# Side-chain substitutions in a nanobody against an HMA domain

The target was an HMA (heavy-metal-associated) domain-containing protein from Hyphomicrobiales, possibly one domain of a longer chain. The site covered several strands, a helical segment and the C-terminal tail.

Target: MTTDKIEVTIRIDKKEARSLGEVVGDLKLKGLEQVQSHERFMIVNGTVNPDALDALRAVKGVASVRKDVAYKPQAN

Starting nanobody: QVQLQESGGGLVQAGGSLRLSCAVSGSYIIVLRMGWYRQAPGKQREFVASIAITGRTYYRDSVKGRFTISRDNAKNTVYLQMNSLKPEDTAVYYCNAYVLLVLEGDEEYDYWGQGTQVTVSS

Co-folded model of the target and the binder:
Amino acid sequence: MTTDKIEVTIRIDKKEARSLGEVVGDLKLKGLEQVQSHERFMIVNGTVNPDALDALRAVKGVASVRKDVAYKPQAN
Amino acid sequence: QVQLQESGGGLVQAGGSLRLSCAVSGSYIIVLRMGWYRQAPGKQREFVASIAITGRTYYRDSVKGRFTISRDNAKNTVYLQMNSLKPEDTAVYYCNAYVLLVLEGDEEYDYWGQGTQVTVSS
């Protein structure tokens, strides 16, 4: 049984001096996968183990990490 | 303004194929998830397939192996390739998009298309 990963939306602080790519590099080291970067908005989407949420939040330049609304297939 | 444009429905014989498309348009949006639901007359709307912005997919069990969902993030467009169609697949198919409105204080909304008819004859 594999641990279910969750979808997250990460906002990057617009005051951050490092490039989006550098911040994303740190996020990947903390377990962020399937990364989609939206440089114009300073927003990053990806998947992560729920246990790593606080580690993502601690990365320099991260303003917020929120779980995307979970989708559960409707029975039948 | 967020708008969904569906296409690709129609009439097909059992065993045949159809490809549905749905394009999401709007300014300052991120389409977090796109998918398809369907509703046959007299039945509740049911989930068919979804695909997240990351590429992660989910399928209703009865369509696995026959239907393939994909998306083009640059165009905010979702596709449903429906193969080996059966009469029980007959329904109105609705595009669904879960959209983050970037300029609306992190507000997220579900949007729905008007539906496209898929009819599978015996």
């Amino acid at each position: 049984m594999t641990t279910d990963k969750i979808e997250v939306t990460i906002r990057i602080d617009k005051k951050e001096a490092r490039s989006l790519g550098e911040v994303v590099g740190d996020l990947k080291l903390k377990g962020l996968e399937q990364v989609q970067s939206h440089e114009r908005f300073m927003i990053v989407n990806g998947t992560v183990n729920p246990d790593a949420l606080d580690a993502l939040r601690a990365v320099k330049g991260v303003a917020s990490v929120r779980k995307d609304v979970a989708y559960k297939p409707q029975a039948n | 303004q967020v708008q969904l444009q569906e296409s690709g429905g129609g009439l097909v014989q059992a065993g045949g194929s159809l490809r549905l498309s749905c394009a999401v348009s709007g300014s300052y949006i991120i389409v977090l998830r796109m998918g398809w639901y369907r509703q046959a007359p007299g039945k509740q709307r049911e989930f068919v397939a979804s695909i997240a912005i990351t590429g992660r997919t989910y399928y209703r069990d009865s369509v696995k192996g026959r239907f393939t969902i994909s998306r083009d993030n640059a165009k905010n467009t979702v596709y449903l390739q429906m193969n080996s169609l059966k009469p029980e697949d007959t329904a109105v198919y609705y595009c669904n998009a879960y959209v983050l409105l970037v300029l609306e204080g992190d507000e997220e909304y579900d949007y729905w298309g008007q539906g496209t008819q898929v009819t599978v004859s015996s």

Residues were numbered sequentially along each chain, without an antibody scheme, and all substitutions were in the nanobody. Initially, CDR1 lay against target H38, F41 and I43 and the tail, CDR2 near target E7 and N45, and CDR3 reached target R11 and R66.

Every structure and binding effect described here was a prediction, presumably a reasonable guess, and none was measured. Each mutant was built from and compared with the template, the best design up to that point.

## Mutant 1

R33L, S50E and V102M gave a far poorer predicted binder. In the template, R33 hydrogen-bonded to the backbone of target V69 and lay against Y71, which binder S50 only grazed, while V102 touched target F41 and I43. Leucine could not supply that hydrogen bond, but the mutant had no reliable pose from which to assign blame.

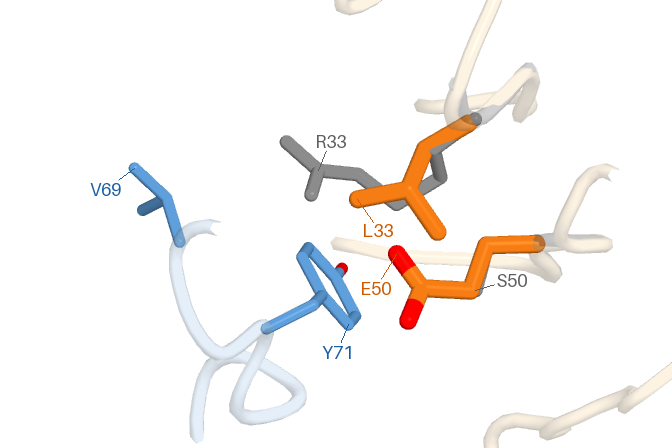
R33L and S50E near target V69 and Y71, with the mutant laid onto the template's pose (old side chains gray, new ones orange, target residues blue). Here and below, any dashes link polar atoms that lie close in one sampled model; the text follows the consensus of the predictions, so the two can differ.

## Mutant 2

With Y28F, I53V and E108Q, the predicted effect was positive. F28 and V53 kept their contacts with target F41 and N45, respectively. In CDR3, E108 had formed a salt bridge with target R66 but sat near the like-charged D68. Neutral Q108 instead hydrogen-bonded to the backbone of target K67 and V69, an exchange that plausibly helped. All three substitutions entered the template.

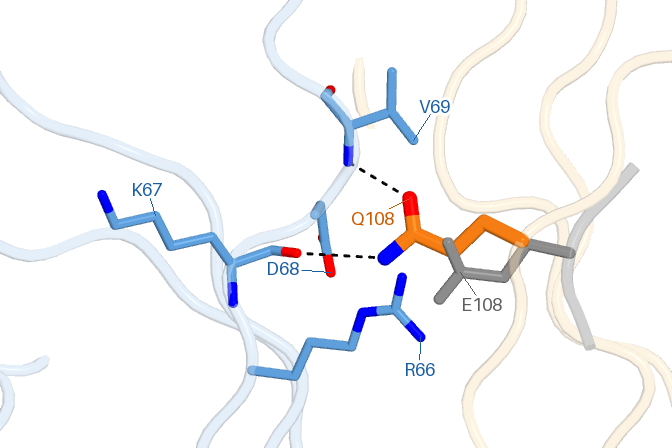
E108Q beside target R66, K67, D68 and V69.

## Mutant 3

The combination of V53L, G105K and D106Y underperformed in silico. L53 added contact with target Q36, but CDR3 lost polar interactions with target R11. The backbone hydrogen bond from G105 disappeared, and Y106 rested against the arginine without the salt bridge that D106 had made. Those losses may have outweighed the gain.

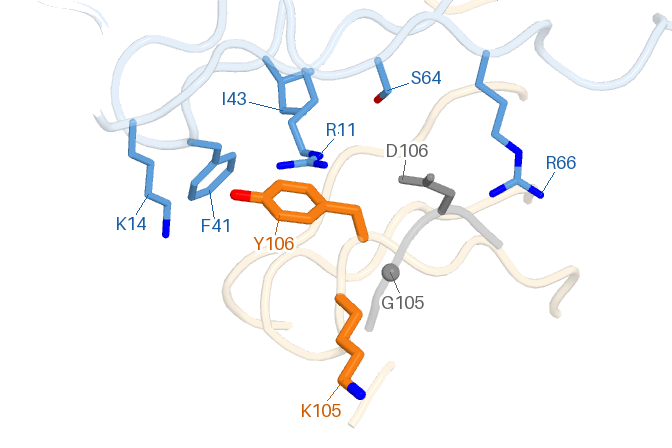
D106Y and G105K near target R11, I43 and R66.

## Mutant 4

I30V, L32M and Y58W had a strongly negative predicted effect. In CDR1, the shorter V30 retained target H38 and F41 but no longer reached I43, while M32 touched target D68 as leucine had. In CDR2, W58 kept target Y71 but lost P73. Thinner nonpolar packing was a possible cause.

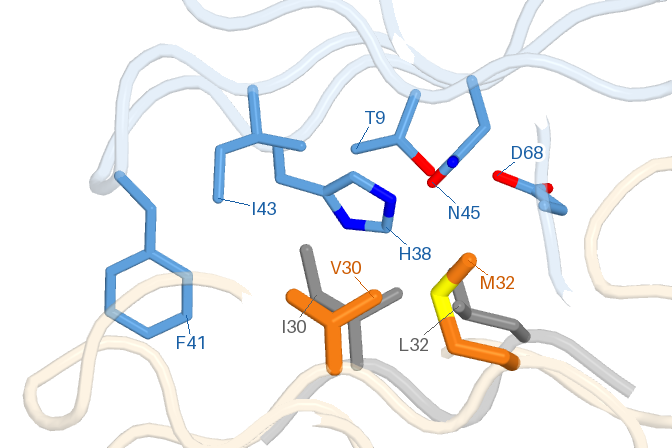
I30V and L32M with target H38, F41, I43 and D68.

## Mutant 5

T54S with Q108Y made a poorer predicted binder. Serine preserved the hydrogen bond to target E7 but, lacking threonine's methyl group, lost contact with target G46 and T47. Y108 leaned on target R66 and gave up glutamine's backbone hydrogen bonds. Either change could have been costly.

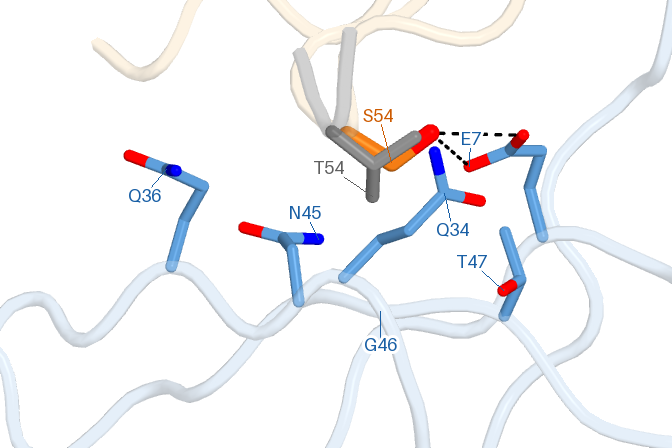
T54S beside target E7, Q34, G46 and T47.

## Mutant 6

The mutant carrying I30Y and Q108H underperformed the template in silico. Y30 kept isoleucine's partners and added a hydrogen bond to target N45. H108, however, rested on target R66 without the bonds to the K67 and V69 backbone, which again suggested that glutamine suited this position.

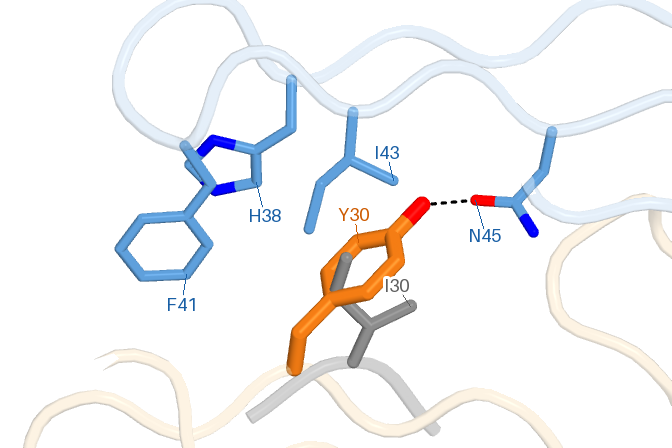
I30Y against target H38, F41, I43 and N45.

## Mutant 7

For I30M and R56K, the predicted effect was sharply negative. I30 had occupied the target's H38, F41 and I43 patch, while R56 in CDR2 had bonded to the backbone of target K5 and paired with E7. Lysine retained the charge with fewer hydrogen-bond donors, but the pose was too uncertain to explain the decline.

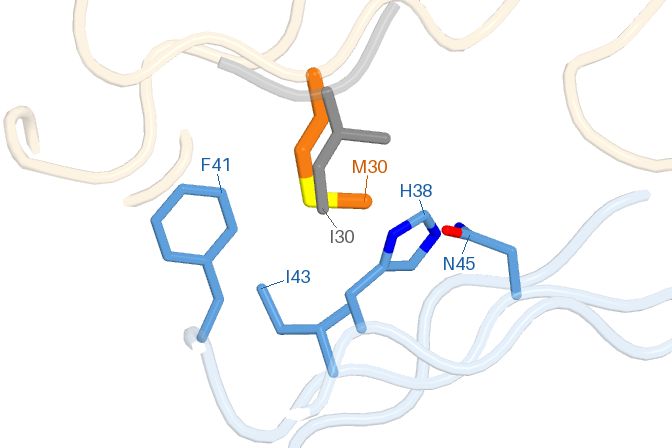
I30M near target H38, F41 and I43.

## Mutant 8

V53K, R56Y and D106E together underperformed by a wide margin in silico. K53 gained hydrogen bonds to target Q36, and E106 formed a salt bridge with target R66 in place of R11. Y56 only brushed target E7, so the loss of arginine's salt bridge and backbone bond was a plausible contributor.

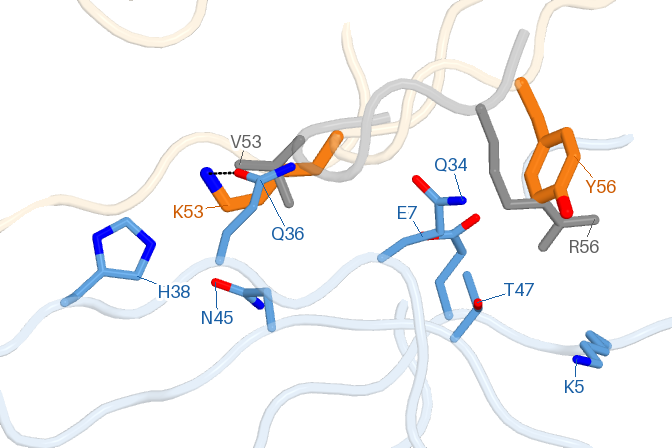
V53K and R56Y near target K5, E7, Q36 and N45.

## Mutant 9

F28Y, R33E and V102P yielded a much poorer predicted binder, with no dependable pose. F28 and V102 had both touched target F41, and R33 had lain against target Y71. Tyrosine 28 had been accommodated in the starting design, leaving the charge reversal and the conformationally restrictive proline as likelier causes.

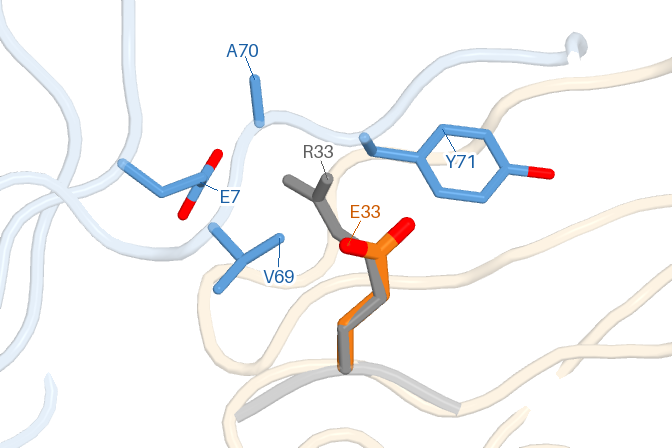
R33E near target E7, V69 and Y71, with the mutant laid onto the template's pose.

## Mutant 10

The predicted effect of T54Y and Y58W was strongly negative. Y54 still hydrogen-bonded to target E7 but lost G46, and W58 lost target P73 and scarcely reached Y71. Binder V53 and R56 also lost contacts with target N45 and K5, suggesting that the larger rings unsettled CDR2.

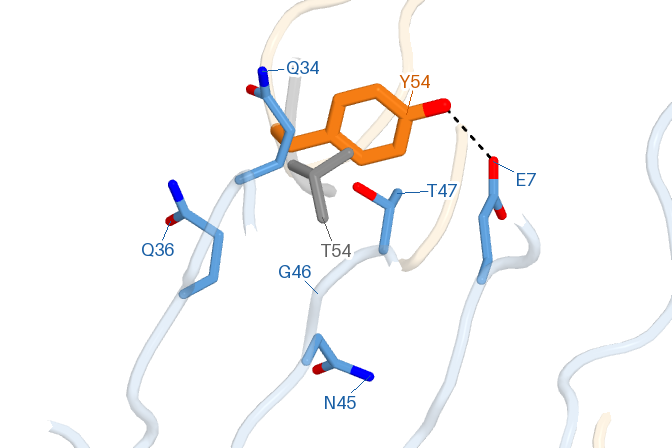
T54Y beside target E7, Q34, G46 and T47.

## Mutant 11

T54W paired with R56K underperformed in silico. Tryptophan touched target Q34 and T47 without threonine's hydrogen bond to E7, and K56 made no lasting contact. Neither position engaged target E7 any longer, which probably mattered and showed that conserving a charge need not conserve a salt bridge.

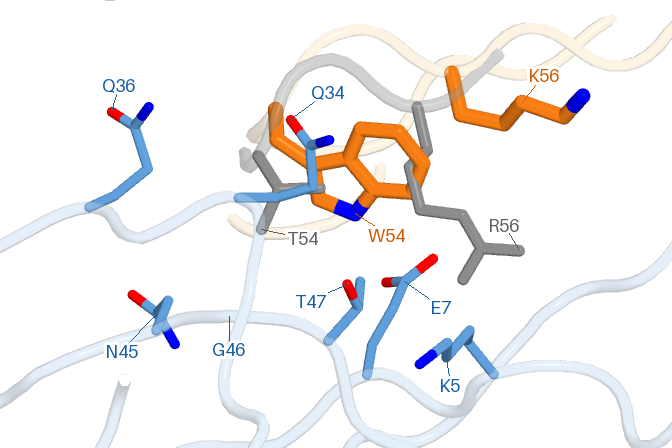
T54W and R56K near target K5, E7, Q34 and T47.

## Mutant 12

Y98L and Y109E, both in CDR3, produced a better predicted binder. Leucine kept tyrosine's nonpolar contact with target V69, position 109 had no stable partner before or after, and binder L32 lost contact with target D68. The contacts did not explain the improvement. Both substitutions were carried forward.

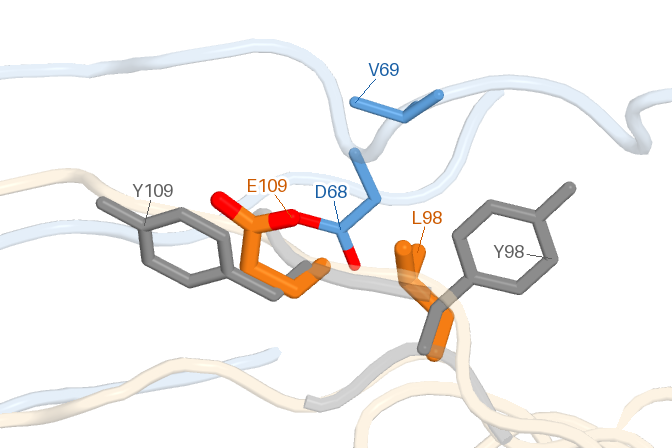
Y98L and Y109E, with target D68 and V69.

## Mutant 13

V53M, L98M and E107R had a negative predicted effect. M53 extended beyond target N45 to Q36 and H38, while M98 still touched target V69. E107 had lightly touched target R66, whereas R107 found no partner. Charge repulsion or excess bulk at position 53 might have been responsible.

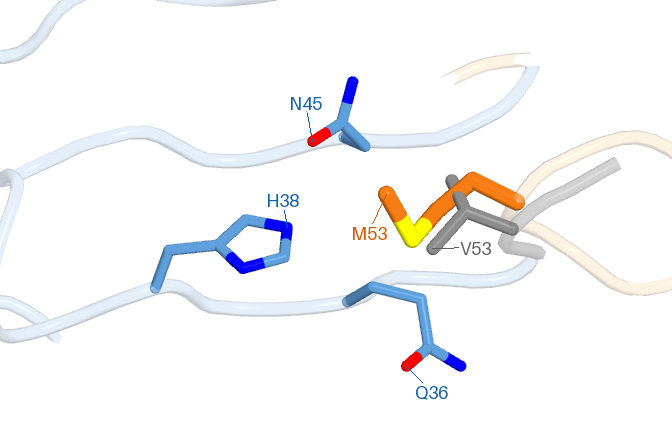
V53M against target Q36, H38 and N45.

## Mutant 14

With F28E and Y58E, the mutant outperformed the template in silico. E28 stayed against target F41 and added a salt bridge to the neighboring R40. E58 touched target Y71, whereas Y58 had made no steady contact in this template. The new charge pair was a plausible benefit, although it was not tested alone. Both glutamates joined the template.

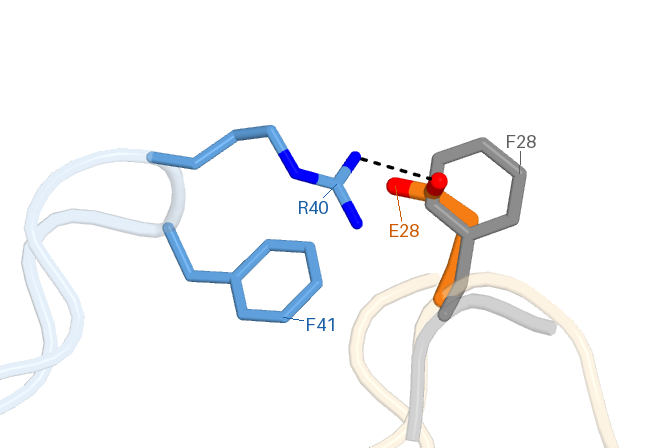
F28E beside target R40 and F41.

## Mutant 15

V53I and Q108R resulted in a far poorer predicted binder. I53 touched target N45 as valine had. R108 gained a salt bridge with target D68 and a hydrogen bond to T9, but approached the positive R66 and abandoned the K67 and V69 backbone. Binder R33 and Y37 also lost backbone bonds to the target's tail, which may have become less securely held.

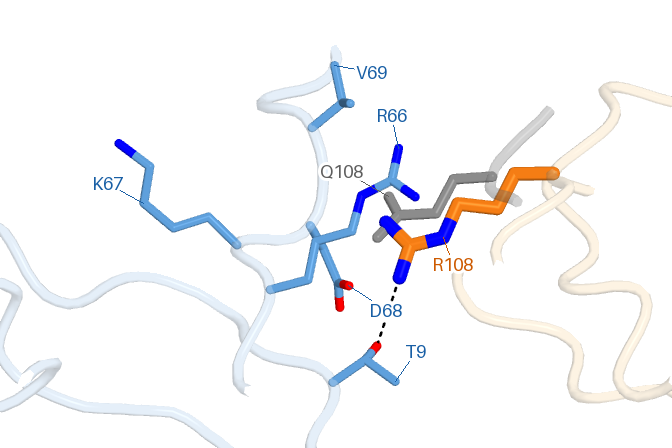
Q108R among target T9, R66, K67, D68 and V69.

## Mutant 16

For L32H and R33V, the predicted effect was large and negative. H32 added a hydrogen bond to target D68, but the short V33 lost arginine's bond to the V69 backbone and its contacts with A70 and Y71. Framework contacts with target A75 also disappeared, consistent with R33 helping to position the tail.

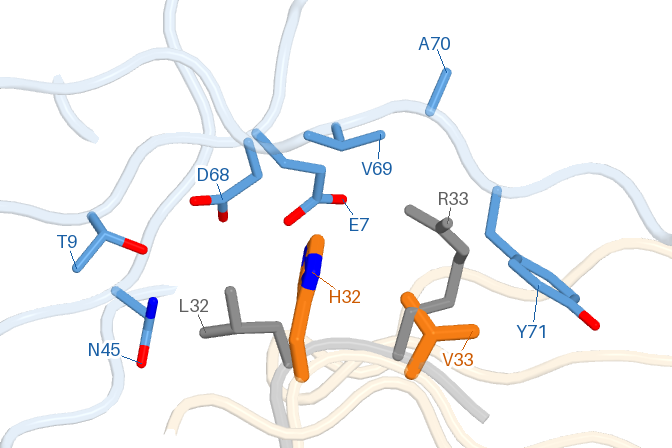
L32H and R33V near target D68, V69, A70 and Y71.

## The final design and the target's preferences

Mutant 14 was the best design overall and a far better predicted binder than the start, with a confidently modelled interface. It carried Y28E, I53V, Y58E, Y98L, E108Q and Y109E.

Final nanobody: QVQLQESGGGLVQAGGSLRLSCAVSGSEIIVLRMGWYRQAPGKQREFVASIAVTGRTEYRDSVKGRFTISRDNAKNTVYLQMNSLKPEDTAVYYCNALVLLVLEGDEQEDYWGQGTQVTVSS

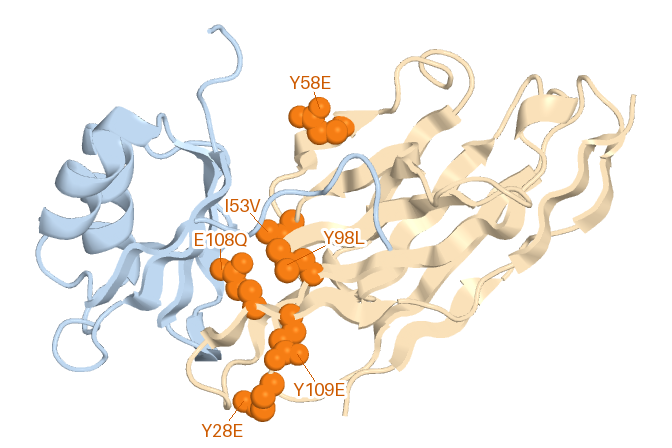
The final complex, with the target pale blue, the nanobody pale orange and side chains that differed from the start as orange spheres.

Because substitutions always came in groups, individual preferences remained inferences. The predictions favored hydrogen bonds to the backbone of the target's tail, supplied by binder R33 and Q108 and supported by framework Y37, R45 and F47. They favored nonpolar I30, L100 and V102 around target F41 and I43, L98 against target V69, and a compact V53 against target N45. Near target E7, the preferred binder residues were the small, hydroxyl-bearing T54 and the long, cationic R56. Acidic E28 and D106 complemented target R40 and R11.

The predictions disfavored mutants that replaced binder I30, R33, T54, R56, D106 or Q108, enlarged V53, or placed tryptophan at position 58. New contacts were generally a poor exchange for established hydrogen bonds to the target's backbone.